Scientist: A phenylalanine stands out at this site, on a target helix that meets the start of our minibinder's first helix. The target is a GOLPH3/VPS74 family protein from Janibacter melonis.

Its sequence is: MRTTDELFLLLTTDDGRLEGMSQRGFGLTASLLADLVEAGRLHLSDDRDPKAHLVDSSPTGDPVLDHGVLRLVQKRPGTRLSSLVADRKLNPEPLVVVRLQGAGVVGHEPKRMLGLVPDRYPTLDPGPEAHVRSRLAAVLAGAQAPSRGDATILSVLQGLGVAHRVLKAEAAGGSS

The two-helix, 65-residue binder starts as: MKKNDDKLTDDEKIDRVADMLFTQHQFQKMAKKFEKKKKKKGKDKKLEKDFFKLFLKFFLFFFKK

Computed backbone of the complex, before any changes:
Amino acid sequence: MRTTDELFLLLTTDDGRLEGMSQRGFGLTASLLADLVEAGRLHLSDDRDPKAHLVDSSPTGDPVLDHGVLRLVQKRPGTRLSSLVADRKLNPEPLVVVRLQGAGVVGHEPKRMLGLVPDRYPTLDPGPEAHVRSRLAAVLAGAQAPSRGDATILSVLQGLGVAHRVLKAEAAGGSS
Amino acid sequence: MKKNDDKLTDDEKIDRVADMLFTQHQFQKMAKKFEKKKKKKGKDKKLEKDFFKLFLKFFLFFFKK
């Protein structure tokens, strides 16, 4: 799974309720941008208000990352990183959901009652989220160094202000 | 008045996420600078882990507040 997929699962409850729409979008977009930097597609300037440059527009072969590349081709070079985090057209959630549904990880309960009952994505296979949470618990306890993906997840959850809630059980293992 | 992370505005979340992502990126660049030196000896993994351990200590400081 990609970091975007893992982050989506952490932002979804077991009964398929989602964290708030805006903050999911900011988080998933940020994790996409981090993956594009790692994949050599995006470069960040070294200043206090970093700017982003698409330095390679070639396909990665990953539909979520390639969605990001295609959107970034349309952006001015040197767009502020914060502006990209806020760009709703970068938000990969629809593609992440399609991928997780295709893998049998989540289901889909369509919205009903004119939107009073929102779309839900209940967990069908709890294994992937359980593996992510076990890995992050080891990282937070100091038993394992964080990977790049772990650092991205922790950075995003902390930036959104939800890390204490989302990772409550995982953080409690070494100190309460 | 204490600030609860759950009550941040969207603009505050955007700025914080961008800042944290850039901070993580800077730690990663530091680790990569030592990668050239790491090719010579097996201790390269230890140096990269030391930079990510520093990141984790920084994160835990904010996480537990």

How is each edit to the binder assessed?

Colleague: Each round is compared with the parent, the best design so far. All structures, and all verdicts on whether binding rises, falls or holds, are computed rather than measured.

Scientist: What about D10E with F55L? Asp10, in the first helix, touches that target phenylalanine, Phe26, and Phe55, in the second, touches target Ala151.

Colleague: The design is predicted to bind more weakly. Glu10 adds a hydrogen bond to target Ser22, but Leu55 finds no steady contact, and binder Phe59 and Phe63 lose some packing. Leucine may support the second helix less well.

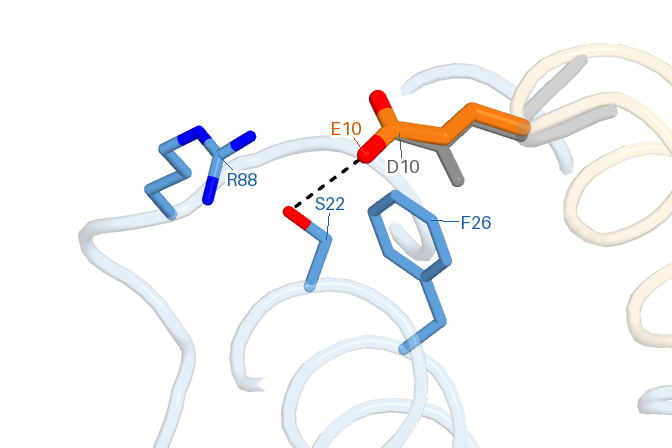
D10E near target Ser22, Phe26 and Arg88, with the old side chain gray, the new one orange and target residues blue. Throughout, dashed lines are the polar contacts of just the one model drawn; only those that persist from model to model count as bonds in the text.

Scientist: Next are A18V, Q28L and K29R, along the first helix. Ala18 meets target Leu81 and Ser82, Gln28 meets target Arg148, and Lys29 forms a salt bridge with target Asp46.

Colleague: The modelled interaction gets stronger, and this becomes the parent. Val18 also reaches target Pro50, Arg29 keeps the bridge and adds packing, and Leu28 only grazes Arg148. Binder Gln24 and Gln26 gain hydrogen bonds. Fuller packing may help, though no edit is isolated.

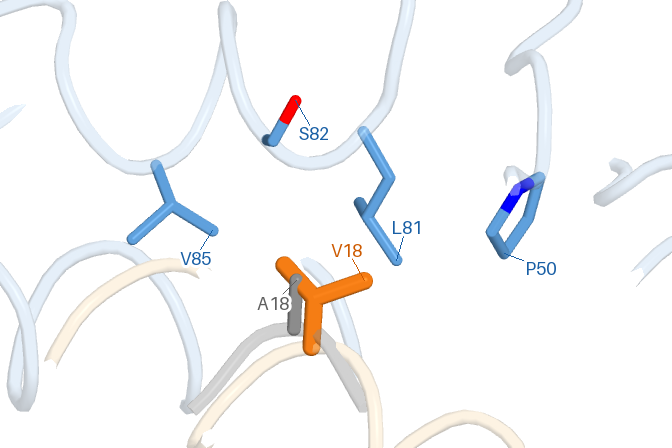
A18V with target Pro50, Leu81, Ser82 and Val85.

Scientist: And I14T, R16L and Q26K? Ile14 nestles among target Phe26, Ser82, Val85 and Ala86. Arg16 hydrogen-bonds to the target backbone at Gln158 and Gly159, and Gln26 to target Asp46.

Colleague: That design is far less likely to bind, by the model, which cannot place it reliably. Putting a polar group in a greasy patch while disturbing hydrogen bonds probably costs too much.

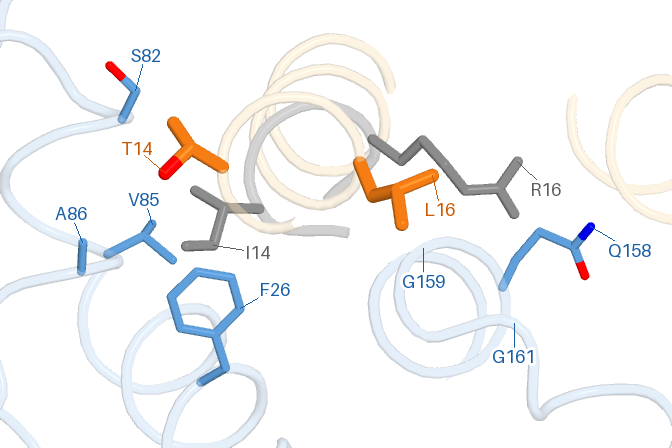
I14T and R16L with target Phe26, Val85, Ala86, Gln158 and Gly159.

Scientist: What of K53R and F63I, in the second helix? Lys53 touches target Ala145, and Phe63 covers target Ala163, His164 and Ala171.

Colleague: The pair is inferior by the score. Arg53 has no stable partner, and Ile63 leaves its patch and merely brushes target Gln158. Isoleucine may lack the ring's reach.

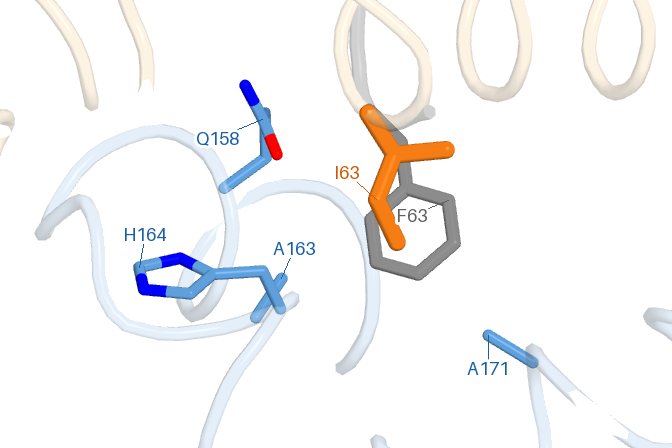
F63I with target Gln158, Ala163, His164 and Ala171.

Scientist: How do F22H and Q24L fare? Phe22 lies along the target loop from Asp46 to Pro50. Gln24 touches target Ala151 and hydrogen-bonds to Thr152 and Ser155.

Colleague: Predicted binding is weaker. His22 stays on the loop, bonding to the backbone of target Asp47, while Leu24 keeps only Ala151. Leucine's side chain cannot hydrogen-bond, a plausible cost, though histidine may contribute too.

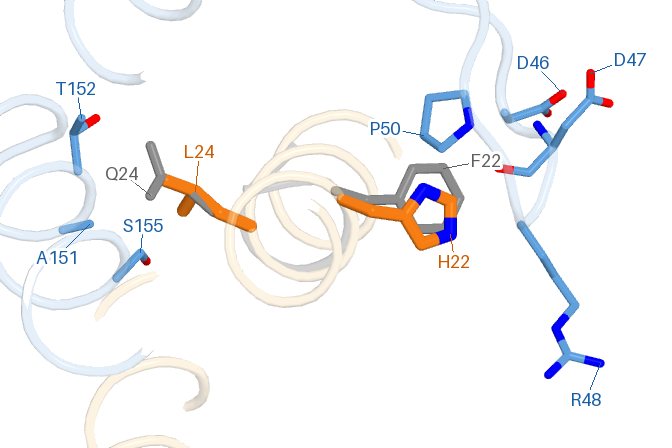
F22H and Q24L with target Asp47, Pro50, Ala151, Thr152 and Ser155.

Scientist: Then F55R and L56I? Phe55 rests on target Ala151, and Leu56 on target Val139 and Pro146.

Colleague: The modelled interaction gets much weaker. Arg55 bonds to the backbone of target Gly142 instead, and Ile56 makes no lasting contact. Adding charge and branching near the backbone probably disrupts this nonpolar face.

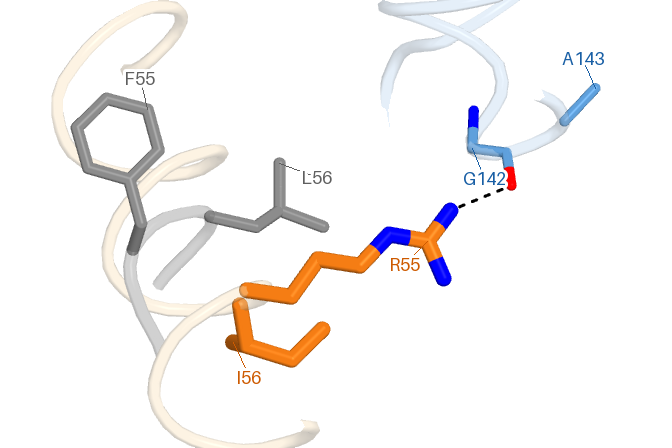
F55R and L56I near target Gly142 and Ala143, with the old binder laid onto the new pose.

Scientist: What about D10P, F22Y and F63Y? On the target, Asp10 touches Phe26, Phe22 the Pro50 loop, and Phe63 the His164 patch.

Colleague: The score is about level, so the parent stays. Pro10 and both tyrosines keep most of the old contacts, suggesting that these ring positions have room for a hydroxyl.

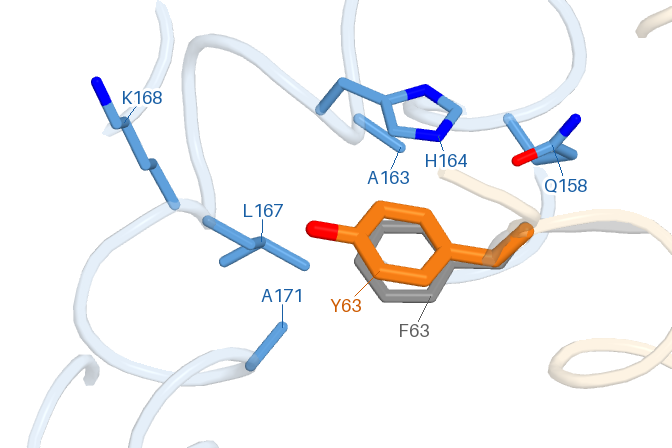
F63Y with target Ala163, His164 and Ala171.

Scientist: And M20T with Q24Y? Met20 lies against target Ser155 and Gln158, beside Gln24 and its bonds to target Thr152 and Ser155.

Colleague: By the model, binding is far less likely. No dependable arrangement emerges, so contacts cannot explain it. Threonine may be too short, or tyrosine too bulky against this target helix.

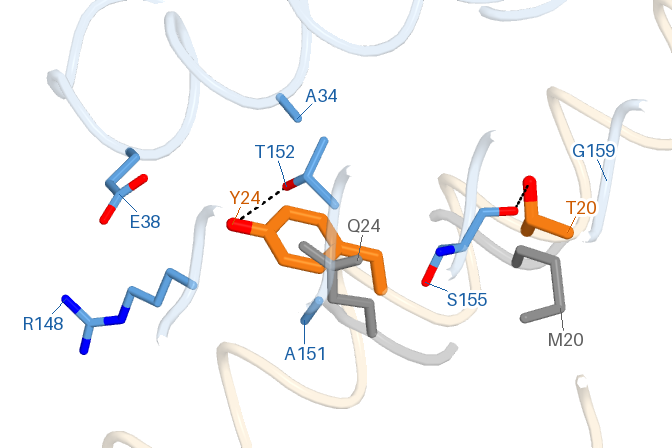
Q24Y and M20T with target Glu38, Ala151, Thr152 and Ser155.

Scientist: What do H25F and K53M do? His25 touches target Leu44, and Lys53 target Ala145.

Colleague: The design is predicted to bind more tightly, and both edits carry forward. Phe25 spans target Ala34, Val37 and Leu44, Met53 keeps Ala145, and binder Arg29 gains a bond to the Leu44 backbone. A nonpolar ring plausibly suits that greasy patch, though methionine may share the credit.

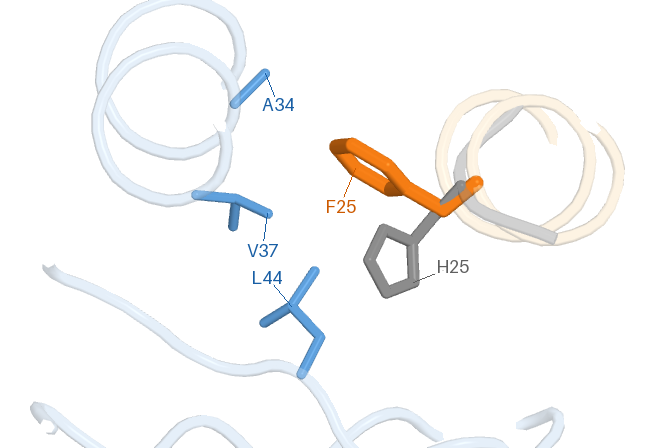
H25F with target Ala34, Val37 and Leu44.

Scientist: Next come R16Q, V17T and M53T. Arg16 bonds to the backbone of target Gln158 and Gly159, Val17 touches target Gly159 and Leu160, and Met53 touches target Ala145.

Colleague: Together they are inferior by the score. Gln16 loses the Gln158 bond, Thr17 shifts to target Val156 and Gly159, and Thr53 hardly reaches its loop. The shorter side chains at 16 and 53 may be responsible.

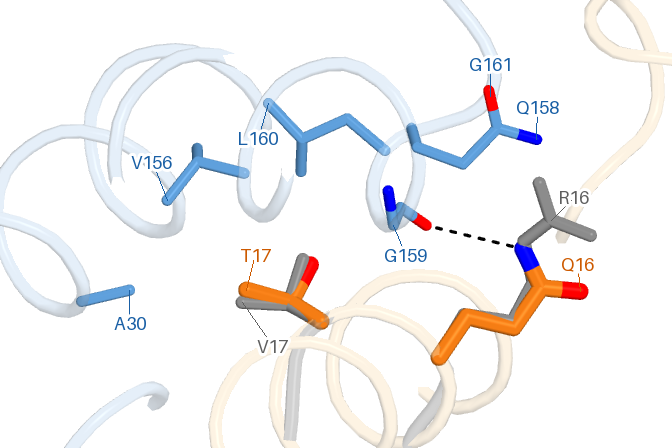
V17T and R16Q with target Val156, Gln158, Gly159 and Leu160.

Scientist: And V17T with F52L? Val17 again starts on target Gly159 and Leu160, while Phe52, in the second helix, covers target Pro146, Ser147, Arg148 and Ala151.

Colleague: This pair is superior by the score and becomes the parent. Thr17 settles against target Val156, and Leu52 keeps all but Ala151. The contacts do not explain the gain, but threonine at 17 is evidently acceptable here.

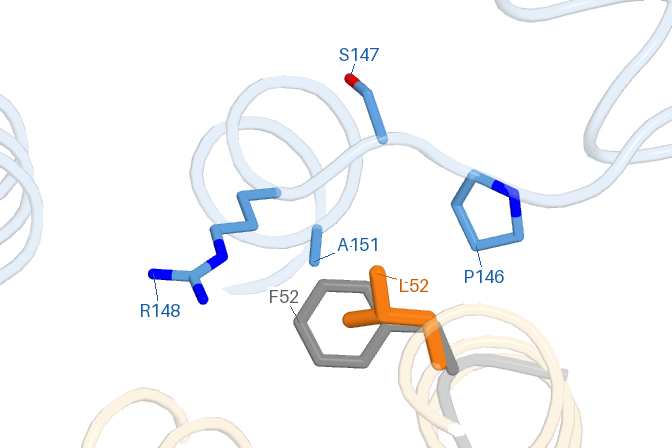
F52L with target Pro146, Ser147, Arg148 and Ala151.

Scientist: How about F25Y and F55L? Phe25 sits on target Ala34, Val37 and Leu44, and Phe55 on target Ala151.

Colleague: Much weaker binding is predicted. Tyr25 hydrogen-bonds to target His43 and the Leu44 backbone but leaves Ala34, while Leu55 scarcely meets Ala151. The new bonds apparently fail to repay the lost packing.

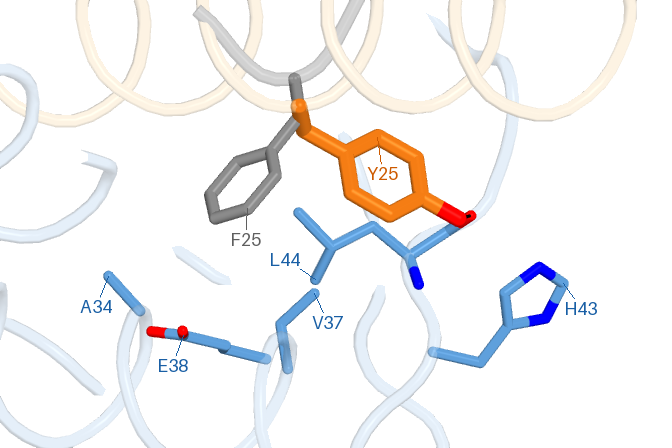
F25Y with target Ala34, Val37, His43 and Leu44.

Scientist: What happens with V18A, L21F and F55V? Val18 touches target Pro50, Leu81 and Ser82, Leu21 target Ala30, and Phe55 target Ala151.

Colleague: The design is far inferior by the score, and its placement is uncertain. A ring at 21 might crowd the target while the smaller residues leave gaps, but there are no reliable contacts to check.

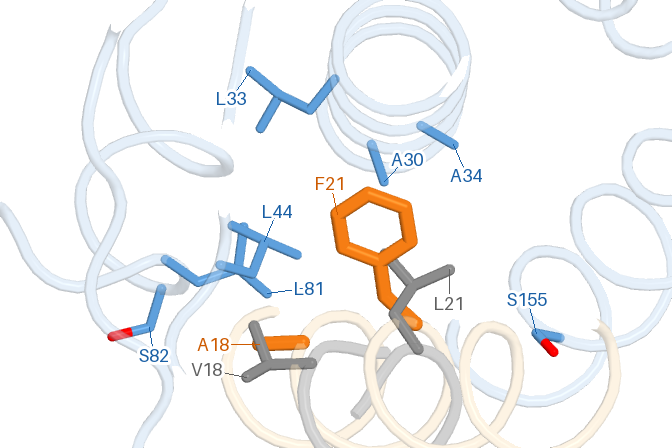
L21F and V18A with target Ala30, Leu33, Ala34, Leu81 and Ser82.

Scientist: And D6E with F63Y? Asp6, in the binder's opening loop, has no steady partner. Phe63 touches target Ala163, His164 and Ala171.

Colleague: The modelled interaction is essentially unchanged, and neither edit is kept. Glu6 stays free and Tyr63 covers the same patch, again suggesting that either ring serves.

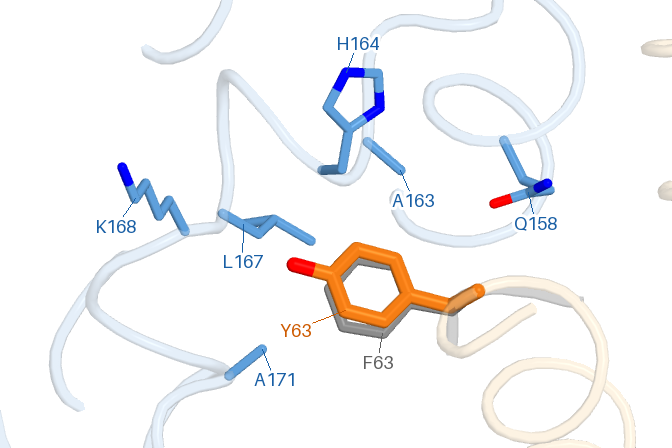
F63Y beside target Ala163, His164, Leu167 and Ala171.

Scientist: What of L52F and F59H? Leu52 lies along target Pro146 to Arg148. Phe59, further along the second helix, sits among target Leu140, Leu154, Gln158 and Ala163.

Colleague: The model finds this much less likely to bind. Phe52 regains target Ala151, binder Phe55 loses it, and His59 holds nothing steadily. Since earlier parents carry Phe52, the likelier cause is polar histidine in a largely hydrophobic pocket.

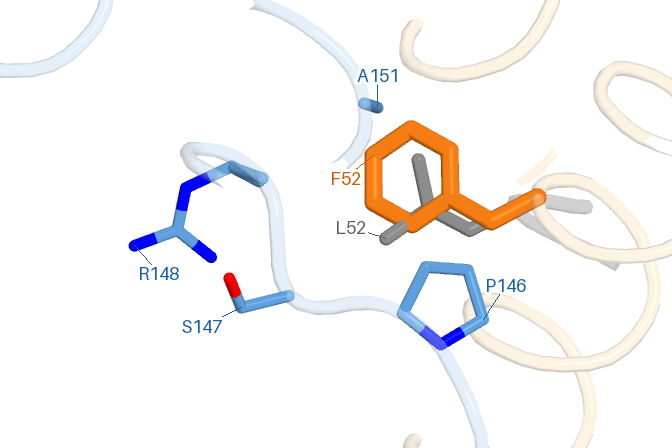
L52F with target Pro146, Ser147, Arg148 and Ala151.

Scientist: Then E48H and L56Y? Glu48, in the second helix, forms a salt bridge with target Arg148, and Leu56 touches target Val139 and Pro146.

Colleague: The modelled interaction weakens sharply. His48 touches Arg148 without the bridge. Tyr56 bonds to the target backbone at Val139, Leu140 and Gly142, while binder Lys49 and Phe59 lose some packing. The missing charge pair or the added bulk could outweigh those bonds.

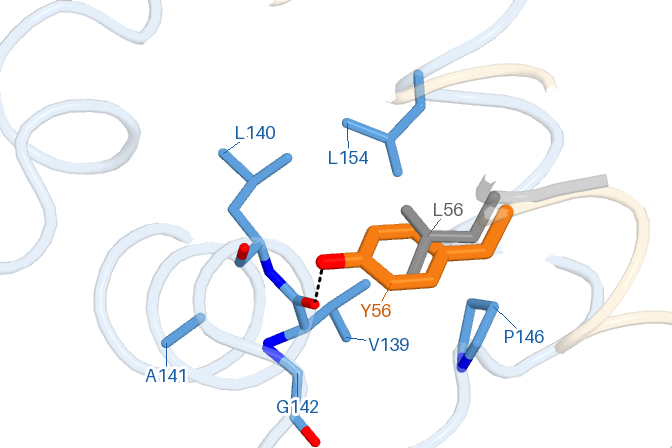
L56Y with target Val139, Leu140, Gly142 and Pro146.

Scientist: How do L56M and F62H compare? Leu56 has those same partners, and Phe62 just skims target Gln158.

Colleague: They are about as likely to bind, by the model, so the parent stands. Met56 adds target Leu154 and His62 rests on Gln158, but binder Phe59 loses target Leu140 and Ala163. Flexible, nonpolar methionine seems a fair substitute, with gains and losses perhaps cancelling.

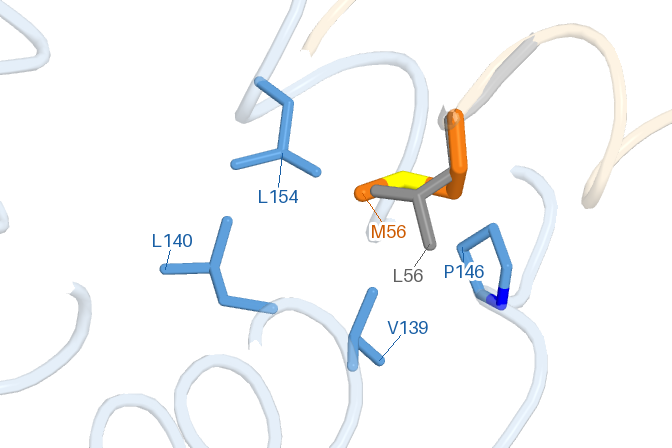
L56M with target Val139, Leu140, Pro146 and Leu154.

Scientist: And R16Y, Q24L and F55Y? Arg16 bonds to the backbone of target Gln158 and Gly159, Gln24 bonds to target Thr152 and Ser155, and Phe55 touches target Ala151.

Colleague: Predicted binding holds roughly steady, and the parent remains. Tyr16 and Leu24 still touch the target but lose those bonds, while Tyr55 keeps Ala151 and bonds to Ser155. It may be taking over part of glutamine's role.

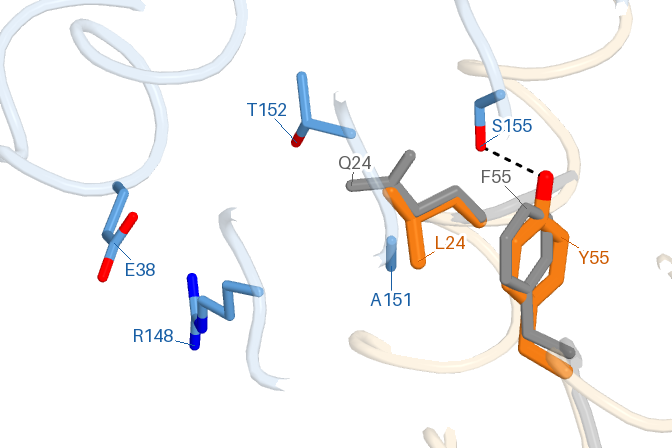
Q24L and F55Y with target Ala151, Thr152 and Ser155.

Scientist: Which design is best overall?

Colleague: The one from round eleven, carrying V17T, A18V, H25F, Q28L, K29R, F52L and K53M. It is predicted to bind far more tightly than the start, with a confidently modelled interface.

Its sequence is: MKKNDDKLTDDEKIDRTVDMLFTQFQFLRMAKKFEKKKKKKGKDKKLEKDFLMLFLKFFLFFFKK

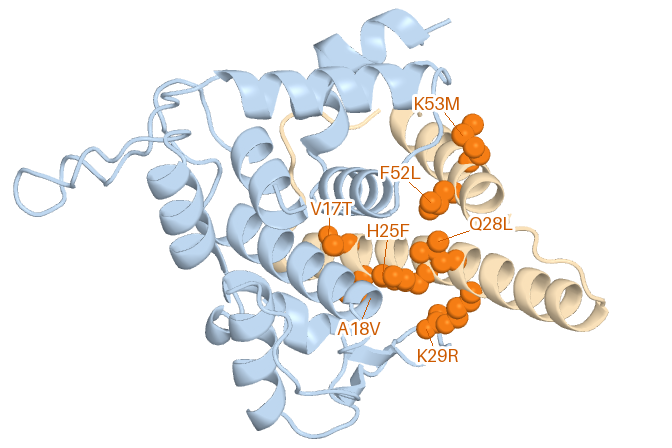
The whole final complex, with the target pale blue, the binder pale orange and side chains that differ from the start as orange spheres.

Scientist: So what does this target want from a binder?

Colleague: The edits come in groups, so each position's preference is an inference. On the first helix, the predictions favor a nonpolar face: Ile14 by target Phe26, Val18 by target Pro50 and Leu81, Leu21 on target Ala30, and Phe25 on target Ala34, Val37 and Leu44. Thr17, Met20 and a phenylalanine or tyrosine at 22 complete that face. Around it they favor polar links, from Arg16 and Arg29 to the target backbone, from Gln26 to target Asp46, and from Gln24, or perhaps Tyr55, to target Ser155.

On the second helix, they favor Glu48 opposite target Arg148, leucine at 52, methionine at 53, leucine or methionine at 56, phenylalanine at 59, and phenylalanine or tyrosine at 55 and 63. They disfavor designs that remove the rings at 55 or 63, put polar residues at 14 or 59, or add bulky rings at 21, 24 or 56. Extra hydrogen bonds do not rescue the designs that lose hydrophobic packing to gain them.